A tryptophan set in a β-strand is the most distinctive residue of the site examined here on CyaY, an iron-sulfur cluster assembly protein from Cupriavidus necator. The binder is a nanobody of 123 residues.

Target sequence: MPPLSESEFLALATQELDRIEATVEAAADAADADIEISRTGNVMELEFENGTKIIINSQAPMQELWVAARAGGFHFRRDGERWIDTRNGGELYAALSGYVSEQAGAALTLG

Starting nanobody: QVQLQESGGGLVQPGGSLRLSCAASGFTGSILMESWVRQAPGEGREWVSDILLIADLTFYADSVKGRFTIARDNVKNTLYLLMDSLKSDDTAVYYCARSSFLGPFYPEGFEHWGQGTQVTVSS

Predicted starting complex, target first:
Amino acid sequence: MPPLSESEFLALATQELDRIEATVEAAADAADADIEISRTGNVMELEFENGTKIIINSQAPMQELWVAARAGGFHFRRDGERWIDTRNGGELYAALSGYVSEQAGAALTLG
Amino acid sequence: QVQLQESGGGLVQPGGSLRLSCAASGFTGSILMESWVRQAPGEGREWVSDILLIADLTFYADSVKGRFTIARDNVKNTLYLLMDSLKSDDTAVYYCARSSFLGPFYPEGFEHWGQGTQVTVSS
Repeated sequence: MPPLSESEFLALATQELDRIEATVEAAADAADADIEISRTGNVMELEFENGTKIIINSQAPMQELWVAARAGGFHFRRDGERWIDTRNGGELYAALSGYVSEQAGAALTLG
Repeated sequence: QVQLQESGGGLVQPGGSLRLSCAASGFTGSILMESWVRQAPGEGREWVSDILLIADLTFYADSVKGRFTIARDNVKNTLYLLMDSLKSDDTAVYYCARSSFLGPFYPEGFEHWGQGTQVTVSS
């Protein structure tokens, strides 16, 4: 994957965090699930009713989005217009659907 | 402002155990990642373990998984690394480090560092 400039990466990462936030809000509303979303800079926190959290942030030096969930720590790198798990090749929204559904205790489809 | 001070290093035989401590002071505004990072002579810094305080999650490098345990005492604001089944390859200076970013898997991503404590595994 050709490296992006830092400013290009940050723009794409910010756009993706915006999309994740919107998608989580929509999926939570559709499932009547209570997920509290907060953002500080490049860090997003999803808090679930059971008190657990998912943390999503961007890492410009590595050009990755990093997700910390009960399921583990996961790294996604941009591949074309998608973000792909660097270890297992899974797509970001398919993976997030799994992580979020586990901690919400309900089936949520993101993306 | 964060201040970090490691202790508990020493000389140990292979198969032995050590408990490292890192006393921390300071405030965090959002997310706090605390980490153990080590540096062997003539080598780069290597991540050992992370703890994400806000999510109560721990992560380990493959080289130490199953042998090392990261833990935290929130009352004492102290981070620990419990090291079991030590091998000669574990010989290094061990640093505790803190970042306001999750998963800073490289040394230049850490904002605050301790002074380090030497661990030497030698027969």

Every structure and every effect on binding described below comes from computation, not measurement. Residues are numbered sequentially along each chain, without an antibody numbering scheme. All swaps are made in the binder, each on the best design so far, termed the incumbent, and are carried forward only if they improve on it.

## Design 1: position 104

The swap p.Pro104Leu alters CDR3 of the starting nanobody, which has no reliable pose from which to read the proline's contacts. The result is a tighter predicted binder and becomes the incumbent. Leu104 rests against target Trp66 and Ala68 and makes a backbone hydrogen bond to His75. Leucine probably helps by offering both a flexible nonpolar side chain and the backbone NH that proline lacks.

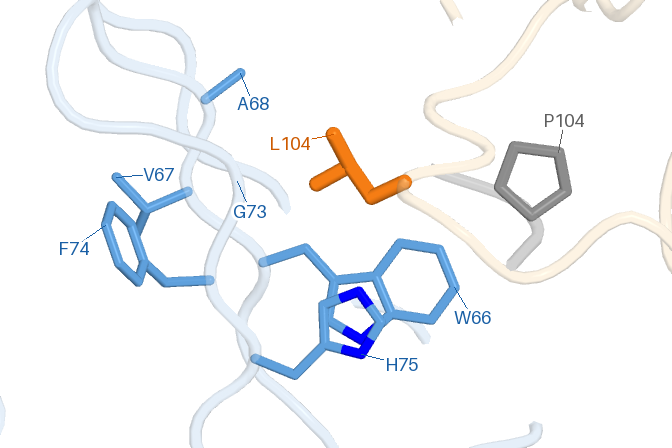
The p.Pro104Leu site, with the old binder laid onto the new pose, shows the old side chain in gray, the new in orange, and target residues including Trp66, Ala68 and His75 in blue. Each close-up shows one of several predicted models, with close polar atoms joined by dashes; a bond that most other predictions lack is treated as absent in the text.

## Design 2: positions 54, 101 and 106

In the incumbent, Ile54 lies against target Ile55 and makes a backbone hydrogen bond to Lys53, Phe101 grazes target Gln59, and Tyr106 covers target Met62 and Trp66. Carrying p.Ile54Tyr/p.Phe101Ser/p.Tyr106Glu, the nanobody is expected to bind less readily. No dependable pose emerges, and the loss cannot be assigned to any one swap.

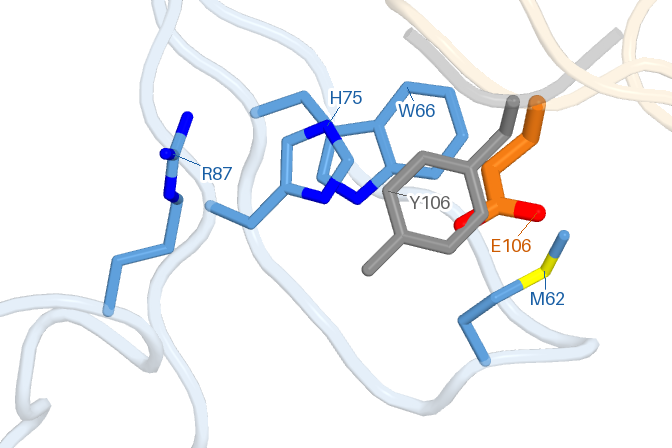
The p.Tyr106Glu swap is shown beside target Met62, Trp66, His75 and Arg87.

## Design 3: position 104

The swap p.Leu104Ser replaces the leucine that meets target Trp66, Ala68 and His75. With it, predicted affinity falls, and the binder can no longer be placed with confidence. Serine also has a backbone NH, so leucine's advantage seems to require its nonpolar side chain.

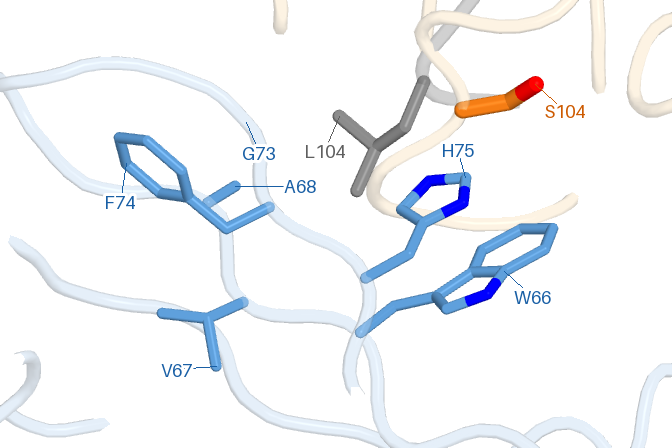
The p.Leu104Ser swap appears with target Trp66, Ala68 and His75.

## Design 4: positions 57, 104 and 106

Binder Leu57, in CDR2, lies along target Ala68, Ala69 and Arg70, while binder Leu104 and Tyr106 share target Trp66. The combination p.Leu57Phe/p.Leu104Thr/p.Tyr106Thr yields a much looser predicted binder, without a settled pose. A short polar residue at 104 may again be costly, although its effect is not isolated.

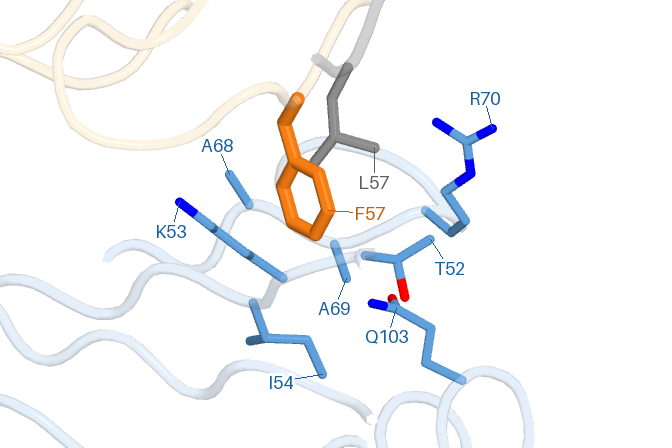
The p.Leu57Phe swap is drawn with target residues including Ala68, Ala69 and Arg70.

## Design 5: position 54

In CDR2, p.Ile54Ser removes the isoleucine that contacts target Lys53 and Ile55. The nanobody is now predicted to bind more readily, and the swap is kept. Ser54 only brushes target Glu45 and Lys53, so the contacts do not readily explain the gain. A small hydroxyl group may suit these charged neighbours better than a branched hydrocarbon does.

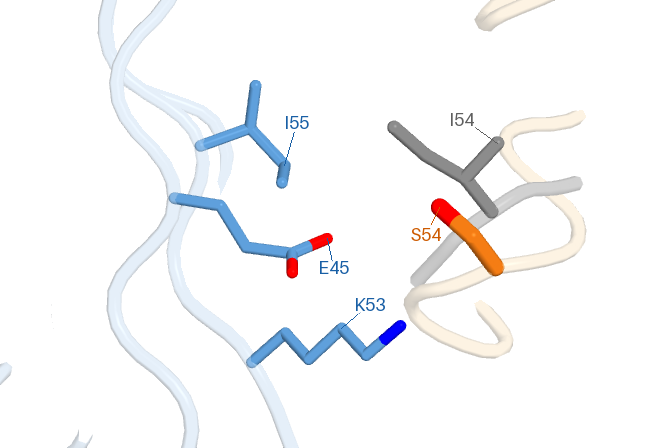
The p.Ile54Ser swap is shown near target Glu45, Lys53 and Ile55.

## Design 6: position 101

Phe101 of CDR3 now makes glancing contact with target Val43, Asn57 and Gln59. With p.Phe101Leu, computed affinity rises, giving a new incumbent. Leu101 settles against target Asn57, which suggests that a smaller aliphatic side chain fits this strand more closely than a rigid ring.

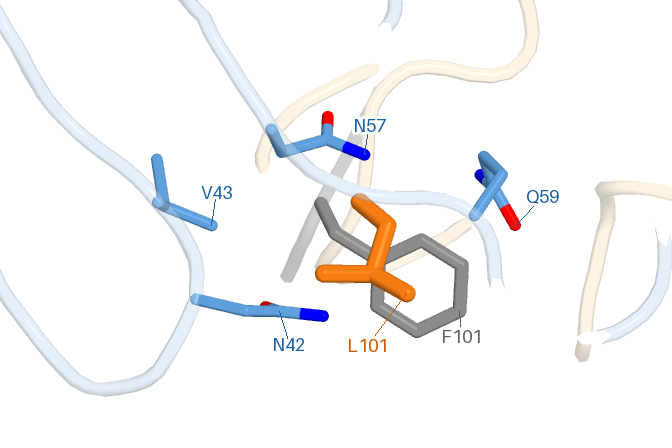
The p.Phe101Leu swap appears beside target Val43, Asn57 and Gln59.

## Design 7: positions 101, 103 and 106

The set p.Leu101Asn/p.Gly103Ser/p.Tyr106Gly changes the leucine on target Asn57, a glycine that skims target Trp66, and the tyrosine on target Met62 and Trp66. The result is modelled as a far looser binder, and its placement is uncertain. Lost nonpolar surface or an altered CDR3 conformation could be responsible, but the three effects cannot be separated.

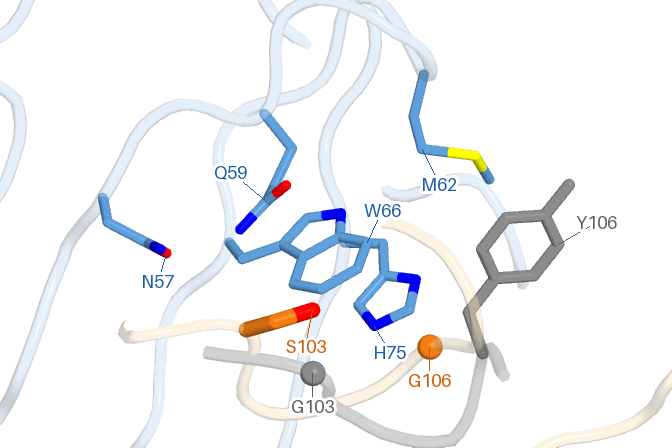
The p.Tyr106Gly and p.Gly103Ser swaps are drawn with target Gln59, Met62, Trp66 and His75.

## Design 8: positions 54, 59 and 104

Binder Ser54 lightly touches target Lys53, binder Phe59 lies over target Gly72 and Gly73, and binder Leu104 sits among target Trp66, Ala68, Gly73 and His75. Given p.Ser54Gln/p.Phe59Thr/p.Leu104Trp, the nanobody is expected to bind much less readily. No reliable complex results. Tryptophan may be too bulky for the leucine's place, and threonine may cover the glycines poorly, though neither swap is tested alone.

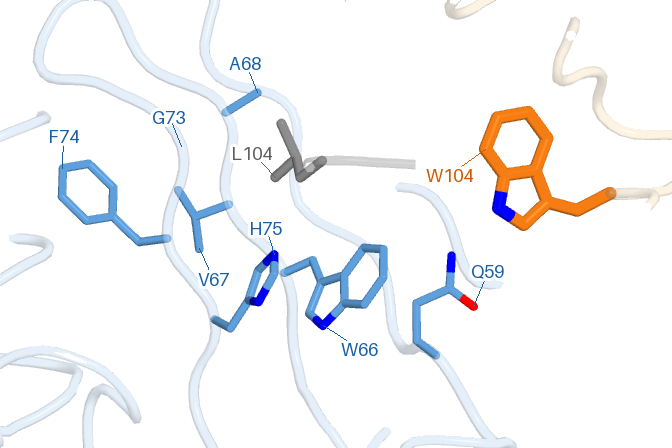
The p.Leu104Trp swap, with the variant laid onto the earlier pose, is shown among target Trp66, Ala68, Gly73 and His75.

## Design 9: position 109

Gly109 of CDR3 has no persistent contact with the target. With p.Gly109Pro, predicted affinity falls sharply and the pose becomes uncertain. No direct contact accounts for this. Proline restricts the backbone and may disturb the loop in this particular sequence.

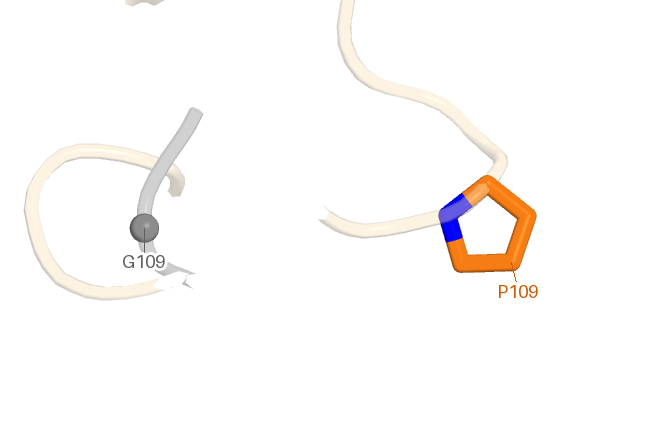
The p.Gly109Pro variant is laid onto the earlier pose, with no target residue close enough to be drawn.

## Design 10: position 105

The swap p.Phe105Tyr adds a hydroxyl to the CDR3 ring that rests on target Gly73. It produces a looser predicted binder. Yet Tyr105 hydrogen-bonds to the backbone of target Gly73 and also reaches His75 and Arg87, while binder Phe59 gains target Ala68. These added contacts do not explain the loss; perhaps burying the hydroxyl costs more than its bond returns.

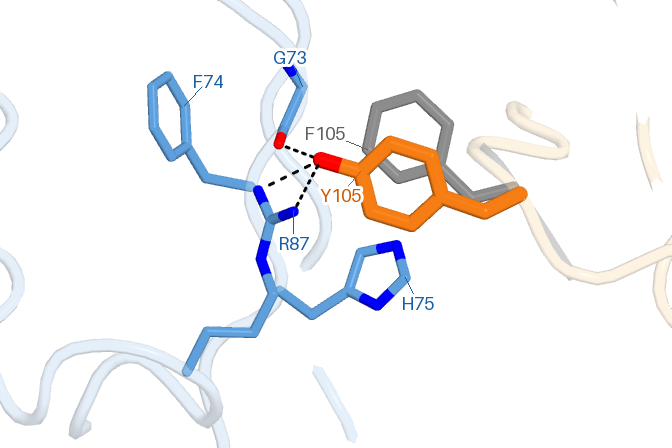
The p.Phe105Tyr swap appears with target Gly73, His75 and Arg87.

## Design 11: position 105 again

With p.Phe105Ser, the ring on target Gly73 is removed altogether, and the nanobody is predicted to bind less readily. Ser105 makes no lasting contact, although binder Leu32 and Phe59 gain target Val43 and Ala68, respectively. Together, the two variants suggest that position 105 prefers a nonpolar ring, and phenylalanine stays.

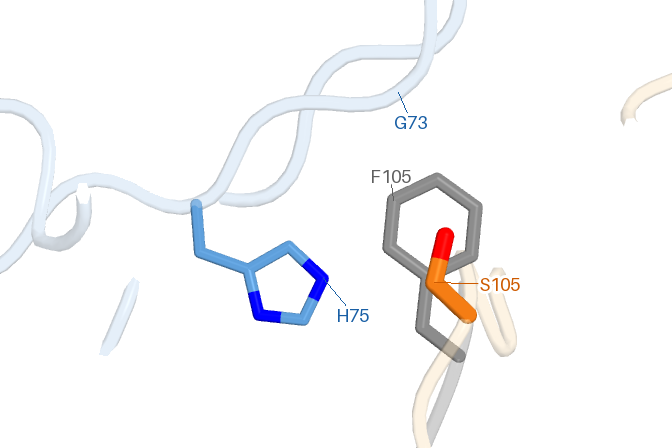
The p.Phe105Ser swap is shown beside target Gly73 and His75.

## Design 12: position 52

Leu52 of CDR2 leans on target Ile55. With p.Leu52Tyr, computed affinity drops steeply, and no trustworthy pose remains. A long ring with a polar tip is probably hard to accommodate at this aliphatic contact.

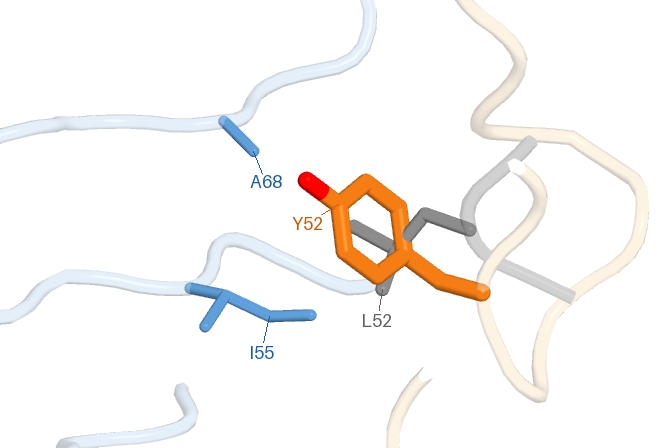
The p.Leu52Tyr swap is drawn with target Ile55 and Ala68.

## Design 13: positions 52, 103 and 109

The set p.Leu52Ile/p.Gly103Val/p.Gly109Pro replaces the leucine on target Ile55, the glycine that grazes target Trp66, and the glycine with no steady partner. The result is a tighter predicted binder, and all three swaps pass into the incumbent.

Val103 now presses on target Trp66, whereas Ile52 and Pro109 only skim target Ile55 and Gln59, respectively. Binder Ser54 gains a hydrogen bond to target Glu45, and binder Leu104 loses target Ala68. Added nonpolar cover for the tryptophan is a plausible source of the gain, but no variant isolates it. The proline that was costly alone is tolerated here, so its effect appears to depend on context.

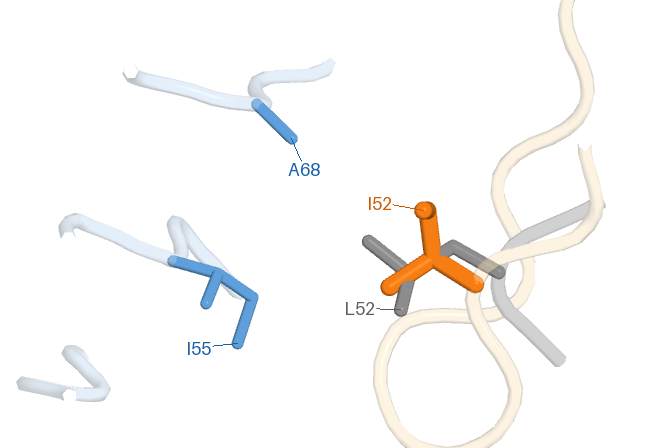
The p.Leu52Ile swap appears beside target Ile55 and Ala68.

## Design 14: position 102

Leu102 of CDR3 nestles among target Ile55, Asn57, Trp66, Val67 and Ala68, with backbone hydrogen bonds to Asn57 and Gln59. Bearing p.Leu102Phe, the nanobody is expected to bind far less readily.

Phe102 keeps target Ile55, Asn57 and the Gln59 bond and reaches Val43, but gives up Trp66, Val67, Ala68 and the Asn57 bond. Binder Leu32, Ser54 and Leu101 lose their respective contacts with target Ile55, Glu45 and Asn57, while binder Ala55 and Leu104 pick up target Lys53 and Ala68. The ring apparently cannot occupy the leucine's seat and shifts the surrounding interface.

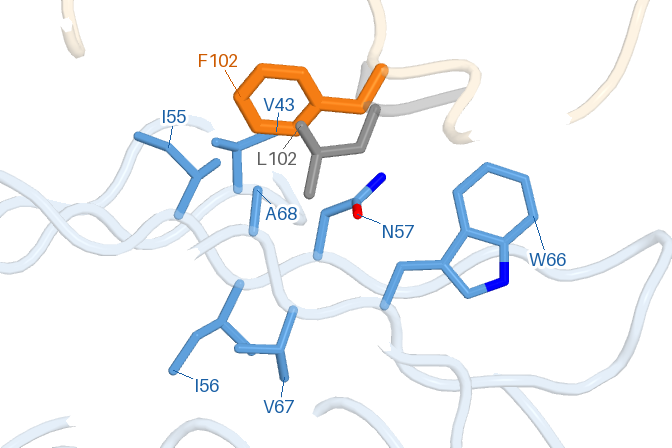
The p.Leu102Phe swap is shown among target Val43, Ile55, Asn57, Trp66, Val67 and Ala68.

## Design 15: position 106

Binder Tyr106 spans target Met62, Trp66 and His75. With p.Tyr106Ser, predicted affinity stays about where it was, and the incumbent stands. Ser106 makes only faint contact with target Met62 and Trp66, while binder Leu104 regains target Ala68. Either the ring contributes less than its contacts imply, or nearby adjustment compensates. The earlier combined losses therefore cannot simply be blamed on removing this tyrosine.

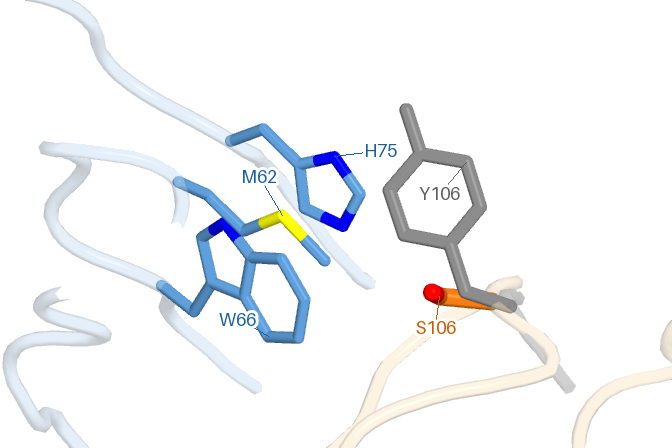
The p.Tyr106Ser swap is drawn with target Met62, Trp66 and His75.

## Design 16: position 103

The swap p.Val103Ser replaces the valine lying on target Trp66. It gives a much looser predicted binder with no well-defined pose. The target's indole ring probably favors a nonpolar neighbour here, which supports, without proving, a role for valine in the gain of design 13.

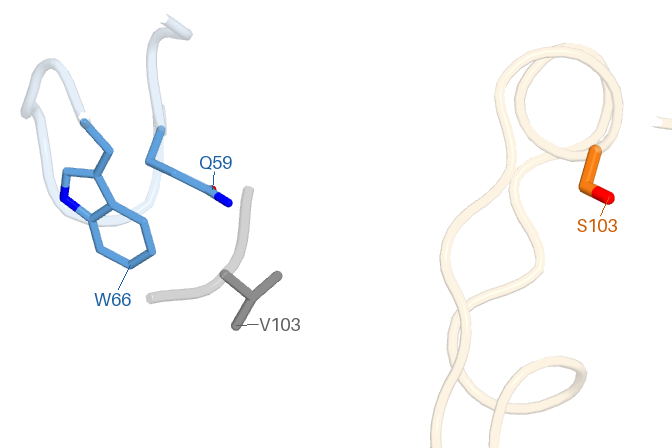
The p.Val103Ser variant, laid onto the earlier pose, appears with target Gln59 and Trp66.

## The resulting interface

Design 13 is the best overall, differing from the start by p.Leu52Ile/p.Ile54Ser/p.Phe101Leu/p.Gly103Val/p.Pro104Leu/p.Gly109Pro. Its predicted binding is far better than that of the starting nanobody, although the interface is modelled with only moderate confidence.

Final sequence: QVQLQESGGGLVQPGGSLRLSCAASGFTGSILMESWVRQAPGEGREWVSDIILSADLTFYADSVKGRFTIARDNVKNTLYLLMDSLKSDDTAVYYCARSSLLVLFYPEPFEHWGQGTQVTVSS

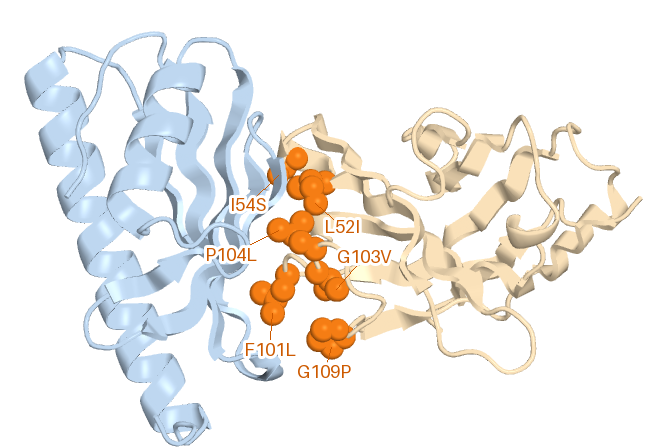
The whole final complex shows the target in pale blue and the binder in pale orange, with side chains that differ from the start as orange spheres.

The predictions favor a nonpolar stretch of CDR3 laid across the target strands that bear Ile55, Asn57, Trp66 and His75. Its centre is binder Leu102, flanked by leucine at 101, valine at 103, leucine at 104 and phenylalanine at 105, with backbone hydrogen bonds to target Asn57, Gln59 and His75. Binder position 106 accepts either tyrosine or serine.

In CDR2, the predictions favor an aliphatic residue at 52 and a small polar one at 54, near target Glu45. Binder Leu32 and Ala55 add cover for target Ile55, and binder Leu57 and Phe59 extend over the target segment from Ala68 to Gly73, though none of these four is varied alone.

The choices predicted to weaken binding are aromatic bulk at binder positions 52 and 102 and, less severely, 101; serine at 103, 104 or 105; tyrosine at 105; proline at 104; and proline at 109 without its accompanying swaps. Against this target, the models tend to reward closely fitting nonpolar side chains over larger ones.